Mutational analysis of a minibinder against a ZW10 C-terminal helical domain

A largely helical protein surface that mixes nonpolar side chains with charged ones poses a chemical problem: a binder must cover the former without stranding the latter away from water or a partner. The target here is the ZW10 C-terminal helical domain-containing protein from Ascaridoidea, possibly a single domain of it, and the starting design is a 64-residue minibinder. All structures and changes in binding are computed from modelled interfaces, and none is measured.

Target sequence: MHEAKRLAICEKALDGCMMHLQQLAAVWKEVLTDTVCSNSLGNLASFLLSRIDDFILKMLDIRATDAQIMAVKIQKLLESLEQLFIFGSDKCSSIHRFAESPYYRTKEIVFCLDGTLEDVSDRWCGGKGPMAQWLSAKEVCGLVEALFQNTRKRAQLLADISLSNVGSAGQ

Starting binder sequence: MKFRLTSDDFKGKKKLKNLSLEEQLKAYNQFKKQLSEIDPDDDDFDFSEIDSVFEQLAKYQEKQ

Co-folded model of the target and the binder:
């Protein structure tokens, strides 16, 4: 009810942001140097991705169908953003250089939205996996609690994540 | 901290004449508005660097 309406508003806002960013990118690539263009687009992409991350990380309960819809939508948005950072004859996007943390954080969140409890456990890998580079233990626990049923396996994963957080990086 | 743009940061005049600065500002303002709609309770971002880019684009176009 409120959740479904809020998701629809968010989706419309995401589409609008992407459309206007694409319009700006088309102009800026022609009138700004590649460096200034990349930094400017990187700032705006970082803002968009950070807002998406915060929206998802604040959700207390995410239905499996909603998680799948969001994963598909955000993955397509990431692909569109990547295209903005292809310059000249290059075939590879440089978005990771100009929006590094928000870019990789969003990719890890999408992995969680699209994955199983076991997938998340494997990628966290006791705080040593790639997920731990970009998401905090608290953020991962929040996603696990929002996405997966309260089973013994979920409780074990939450406990394992909490133990890895006790180290020098955790607070 | 804000970037300072110089004439060396612009590639040339071709596309400035083909696309209105007003249209660019409109797209930018719509981006900001819709960004806030994704999560209205979230912290605001610092747009001052991009605002500065637009100020300098406007000055560059006037000199043309």
């Amino acid at each position: 009810m409120h959740e479904a309406k809020r998701l629809a508003i968010c989706e419309k806002a995401l589409d609008g942001c992407m459309m206007h960013l694409q319009q700006l990118a088309a102009v800026w690539k022609e009138v700004l140097t590649d460096t200034v263009c990349s930094n400017s687009l990187g700032n705006l992409a970082s803002f968009l991705l950070s807002r998406i991350d915060d929206f998802i990380l604040k959700m207390l309960d995410i239905r499996a169908t909603d998680a799948q819809i969001m994963a598909v939508k955000i993955q397509k948005l990431l692909e569109s953003l990547e295209q903005l950072f292809i310059f000249g004859s290059d075939k590879c996007s440089s978005i990771h250089r100009f929006a590094e943390s928000p870019y990789y954080r969003t990719k890890e969140i999408v992995f969680c939205l699209d994955g199983t409890l076991e997938d998340v456990s494997d990628r966290w890998c006791g705080g040593k996996g790639p997920m731990a580079q970009w998401l905090s233990a608290k953020e991962v626990c929040g996603l696990v609690e929002a996405l997966f049923q309260n089973t013994r396996k979920r409780a074990q994963l939450l406990a394992d994540i909490s133990l890895s957080n006790v180290g020098s990086a955790g607070q | 901290m804000k970037f300072r743009l110089t004439s060396d940061d612009f590639k040339g005049k071709k596309k400035l004449k083909n696309l209105s600065l007003e249209e660019q500002l409109k797209a930018y303002n719509q981006f900001k508005k819709q960004l806030s709609e994704i999560d209205p309770d979230d912290d605001d971002f610092d747009f001052s660097e991009i605002d500065s880019v637009f100020e300098q684009l406007a000055k560059y176009q006037e000199k043309q």

Each variant is made from, and compared with, the best design so far. Target residues are labelled as such, and all others belong to the binder.

The variant K15->A, Q34->E, E37->K is predicted to bind about as tightly as the starting design, which is retained. In helix 2, E34 trades the hydrogen bond from Q34 to target H20, and its contact with target A13, for packing on target C17. Position 15 in helix 1 and position 37 in helix 2 only graze the target with either side chain.

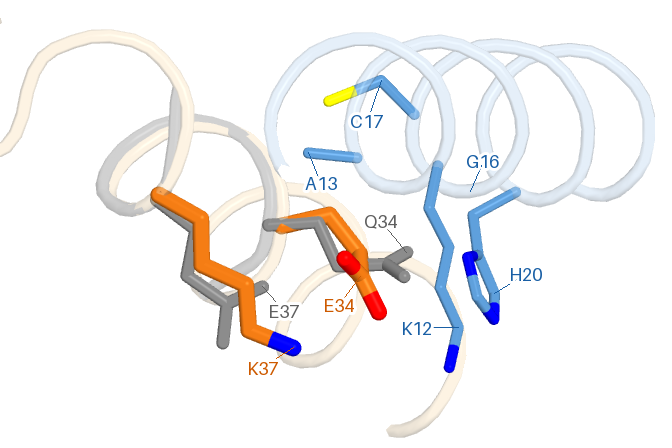
Q34->E and E37->K are shown near target A13, G16, C17 and H20, with old side chains gray, new ones orange and target residues blue. Each close-up shows one of several predicted models, with close polar atoms joined by dashes; the discussion ignores those that don't recur across predictions.

With L35->M in helix 2 and L57->I in helix 3, the design is a poorer predicted binder. M35 keeps the leucine's packing on target C17, F47, L48 and R51 but loses its backbone hydrogen bond to target R51, while I57 gains contact with target L32. Flexible methionine may fit this patch less well, although its effect is not isolated.

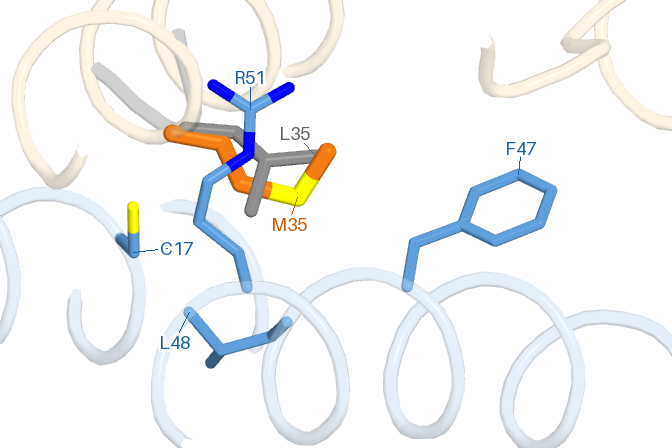
L35->M is shown with target C17, F47, L48 and R51.

Combining F10->I and G12->N, both in the N-terminal loop, gives a design that is predicted to bind more tightly. I10 gives up the phenylalanine's packing on target L32, and N12 only brushes target E30 and V31. Nearby, however, K11 now packs on target E30 and K15 forms a salt bridge with it, suggesting that the loop settles differently. Both mutations are carried forward.

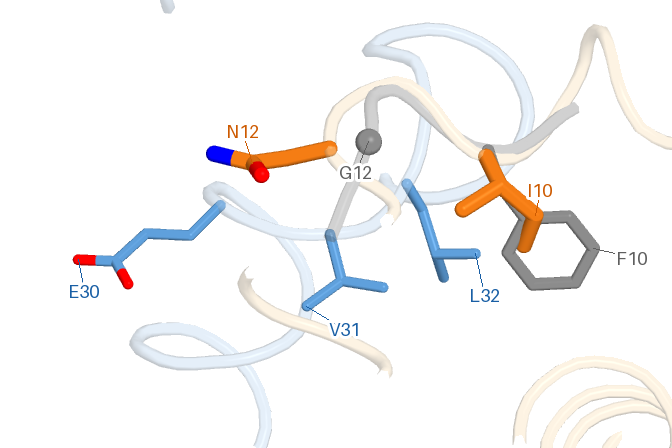
F10->I and G12->N are shown beside target E30, V31 and L32.

The variant Q24->R, Y28->F, F45->I scores below this new best design. In helix 2, R24 loses contact with target L24, which F28 touches just as the tyrosine did. In the loop after that helix, I45 retains target F47 and R51 but no longer reaches target S50. A ring may cover this stretch better than a short, branched side chain.

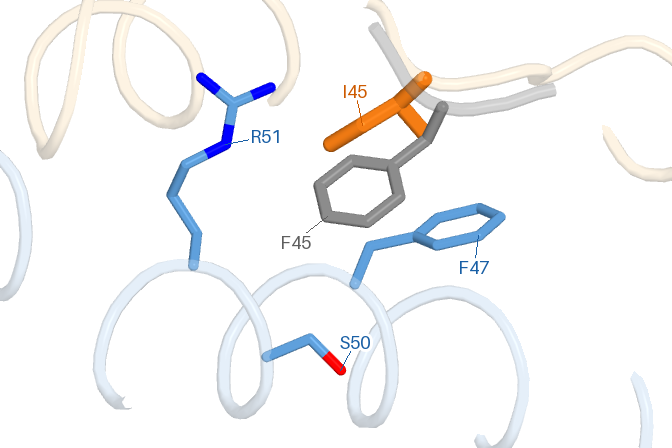
F45->I is shown with target F47, S50 and R51.

Q34->H, D46->E and I50->S together are expected to make a weaker binder. I50 in helix 3 packs on target W28, S40, N43 and L44, and the small, polar serine keeps none of this, a plausible source of the loss. H34 also lacks the hydrogen bond to target H20, and loop position 46 drifts from marginal contact to none.

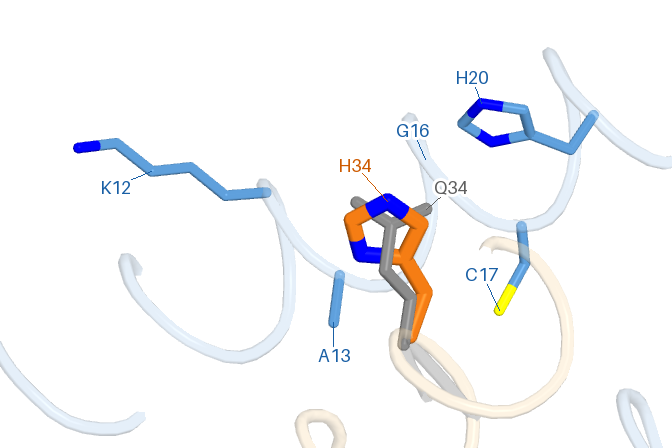
Q34->H is shown with target A13, G16, C17 and H20.

The variant F31->Y, D44->Y, L57->E is predicted to bind much more weakly. Y31 in helix 2 preserves packing on target C17, L21 and L44 and adds a hydrogen bond to the backbone of target L44. That bond may not repay the burial of a hydroxyl among nonpolar groups. Loop residue Y44 and helix 3 residue E57 make no lasting contact, and K11 and K15 lose their hold on target E30, so the cause is uncertain.

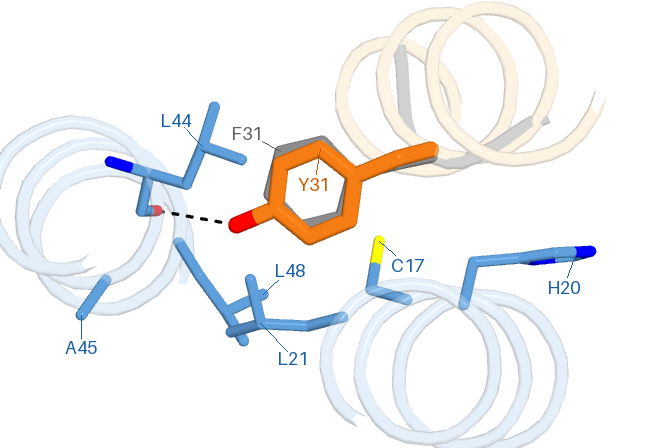
F31->Y is shown among target C17, L21, L44 and L48.

Introducing L19->K, E37->T and F47->L yields a far poorer predicted binder. In the loop before helix 3, F47 packs on target L44 and F47, whereas the smaller leucine reaches only target F47. Loop residue K19 stays on target V27 and adds a salt bridge to target E30, and T37 packs on target A13. These gains apparently cannot offset thinner nonpolar cover or a charge beside the target valine.

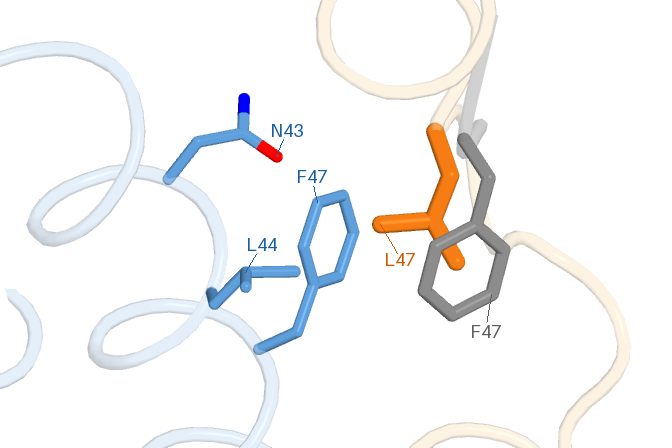
F47->L is shown with target N43, L44 and F47.

D8->S, S36->T and L57->F leave predicted binding essentially unchanged, and are not kept. S8 in the N-terminal loop and T36 in helix 2 remain peripheral. F57 packs on target W28, V31 and L32, going well beyond the leucine's light touch, yet the added contact brings no evident benefit in this combination.

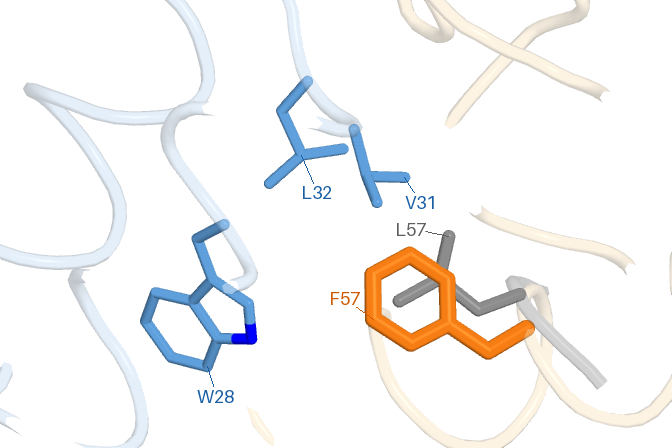
L57->F is shown with target W28, V31 and L32.

The variant L16->I, I38->L, D39->E scores below the best design so far. I16 in helix 1 still packs on target V31. At the end of helix 2, L38 keeps target C10, A13, L14 and R51 but loses a backbone hydrogen bond to target R6. The adjacent loop residue E39 retains the salt bridge to target K58 and adds one to target R6. With gains and losses mixed, the contacts give no clear explanation.

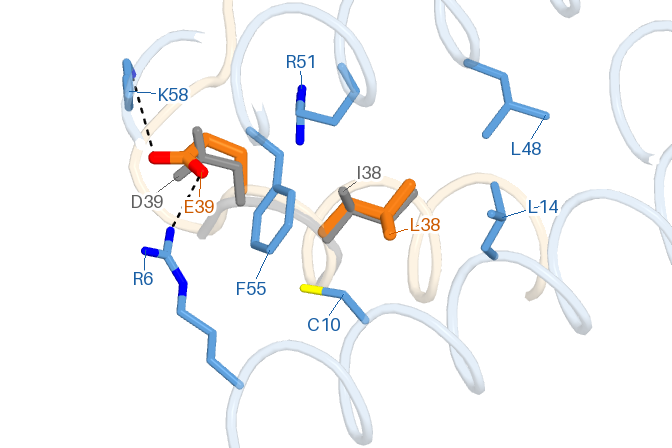
I38->L and D39->E are shown near target R6, C10, L14, R51 and K58.

Pairing Q30->K with F54->H produces what is expected to be a much weaker binder. In helix 3, H54 loses the phenylalanine's packing on target W28. K30 in helix 2 still lies against target H20, but A27 loses its packing on that histidine and Q34 its hydrogen bond to it. Either site could be responsible.

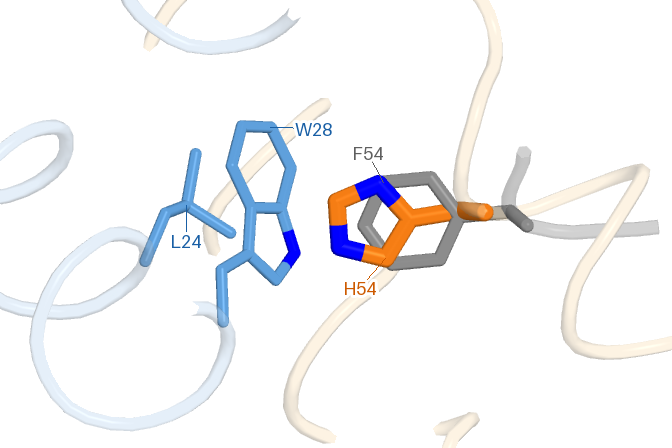
F54->H is shown with target L24 and W28.

The variant L35->P, I38->M scores far below the best design so far. The model cannot place it reliably on the target, so its contacts are unknown. The original helix 2 residues together cover target C10, L14, C17, F47, L48 and R51. Proline lacks the amide hydrogen that a helix needs and may distort this segment.

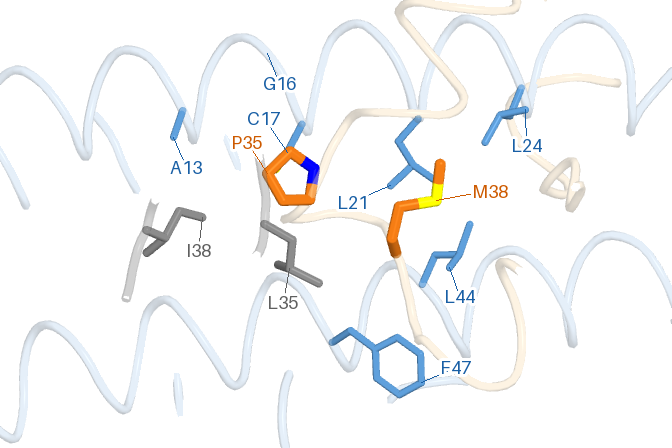
L35->P and I38->M are laid onto the earlier design's pose, near target A13, C17, L21 and F47.

With I38->Y and D46->F, the design is predicted to bind far more weakly. Y38 keeps only target R51, abandoning target R6, C10, A13 and L14. Although F46 gains packing on target F47, the salt bridges from D39 to target K58 and from D42 to target R51 disappear. The tyrosine may be too bulky for the space that isoleucine fills.

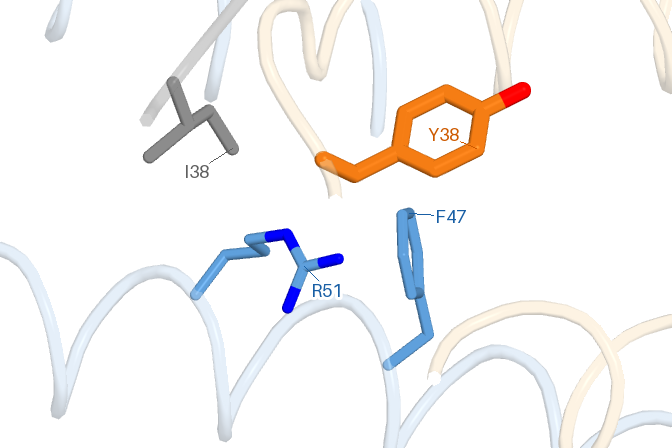
I38->Y is shown with target F47 and R51, with the old binder laid onto the new pose.

Three helix 2 mutations, Q24->I, A27->Q and F31->V, give a poorer predicted binder. V31 touches target H20 and L21 but falls short of target C17 and L44, probably leaving the ring's space underfilled. Q27 gains a hydrogen bond to target Q23 while losing target H20 and L24, and I24 also loses target L24.

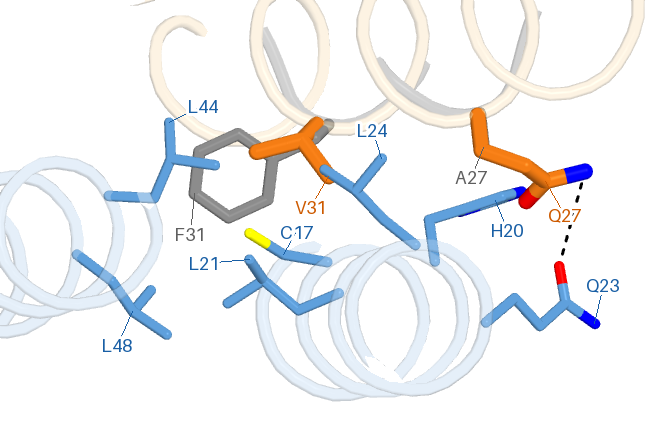
F31->V and A27->Q are shown with target C17, H20, L21, Q23, L24 and L44.

The combination F31->P, S36->K, F54->I is expected to be a far weaker binder. No dependable bound arrangement emerges. The mutations remove the rings that sit on target L21 and W28 and put a proline within helix 2, either of which could unsettle the interface. The replaced S36 had only a glancing contact with target R51.

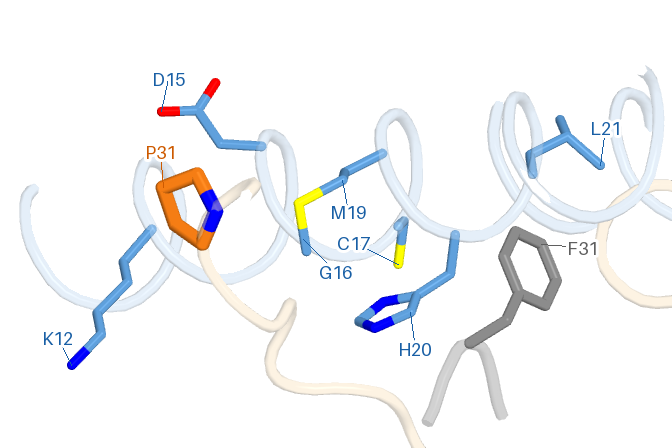
F31->P is laid onto the earlier design's pose, near target G16, C17, H20 and L21.

The variant K15->A, Q34->E, D42->L is predicted to bind more tightly. Loop residue D42 forms a salt bridge with target R51 but lies close to the like charge of target D54, whereas L42 packs on both without that repulsion. E34 keeps the hydrogen bond to target H20 and adds one to the backbone of target C17. A15 replaces the salt bridge to target E30 with simple packing.

K15->A and Q34->E made no net difference earlier, which hints at relief of repulsion at position 42. That variant also carried E37->K and had a different N-terminal loop, however, so D42->L is not isolated. All three mutations are carried forward.

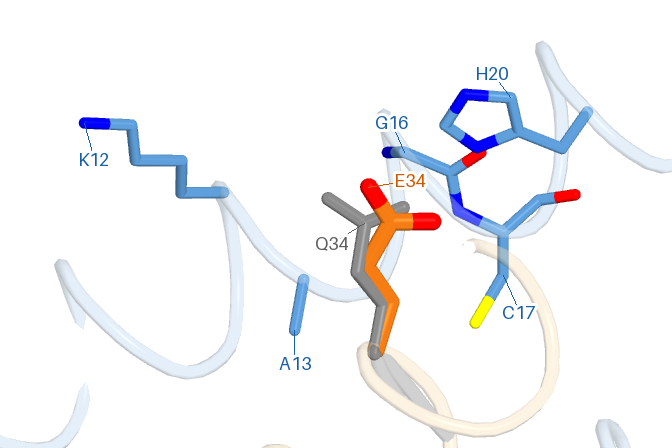
Q34->E is shown with target A13, G16, C17 and H20.

Against this updated design, A27->Y with Y60->V scores lower in predicted binding. Y27 touches the same target H20, Q23 and L24 as alanine, and position 60 in helix 3 stays clear of the target. Elsewhere, I50 loses target W28 and I38 loses its backbone hydrogen bond to target R6, perhaps because the larger ring shifts the helices.

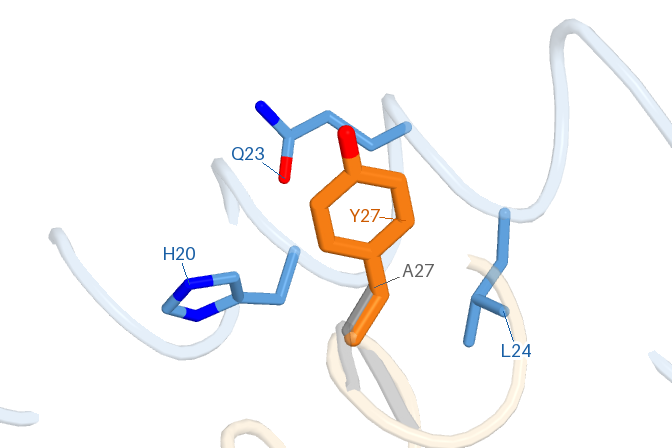
A27->Y is shown with target H20, Q23 and L24.

Q24->A, L35->M and I50->M together are predicted to bind more weakly. A24 largely withdraws from target L24 and V27. Both methionines preserve the earlier contacts, and M35 adds target C17. The loss may reflect the shortened side chain at position 24 or the cost of ordering flexible methionines.

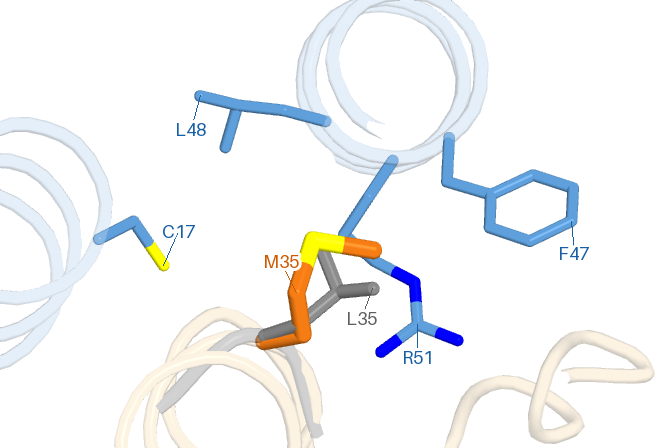
L35->M is shown against target C17, F47, L48 and R51.

The variant N18->E, F54->H scores level with the best design so far and is not adopted. Position 18 in helix 1 has no persistent contact before or after, and H54 only skims target L24 and W28. Firm packing at position 54 thus seems dispensable here. The earlier large drop with F54->H may owe more to Q30->K or to the different background.

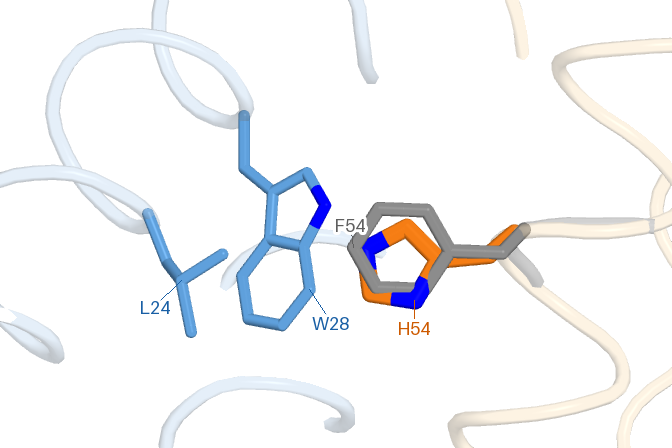
F54->H is shown beside target L24 and W28.

The best design overall carries F10->I, G12->N, K15->A, Q34->E and D42->L. It is a better predicted binder than the starting design, and its interface is modelled with confidence.

Final binder sequence: MKFRLTSDDIKNKKALKNLSLEEQLKAYNQFKKELSEIDPDLDDFDFSEIDSVFEQLAKYQEKQ

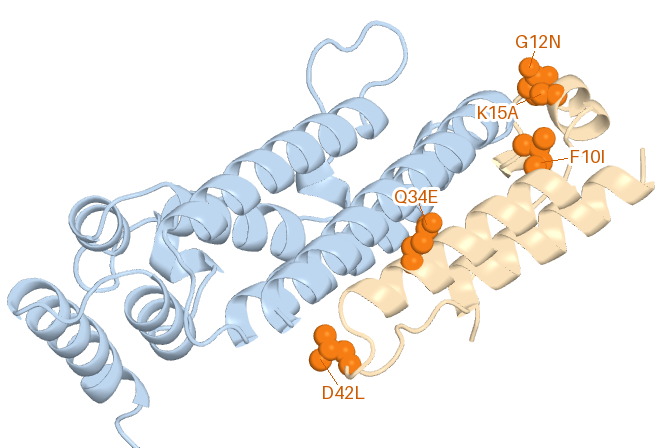
The final complex is shown with the target pale blue, the binder pale orange and side chains that differ from the start as orange spheres.

Because every variant combines mutations, preferences at single positions remain inferences. The predictions favor a well-fitted nonpolar core: phenylalanine at 31 against target C17, L21 and L44, leucine at 35 against target F47 and L48, and isoleucine at 38 against target L14 and R51. It continues with phenylalanines at 45 and 47 around target F47 and isoleucine at 50 against target W28 and L44. Alanine at 27 and glutamine at 24 suit the surface around target L24.

Around that core, the predictions favor a hydrogen-bonding side chain at 34 for target H20, aspartate at 39 for target K58 and, tentatively, an uncharged residue at 42 beside target D54. They also favor an N-terminal loop with I10 and N12 that pairs its backbone with target V31 and T33, while K11 forms a salt bridge with target D34. Positions 54 and 57 appear more tolerant, depending on accompanying mutations. The changes to avoid, on these predictions, are proline in helix 2, smaller or more polar side chains in the core, and bulky rings at 27 or 38.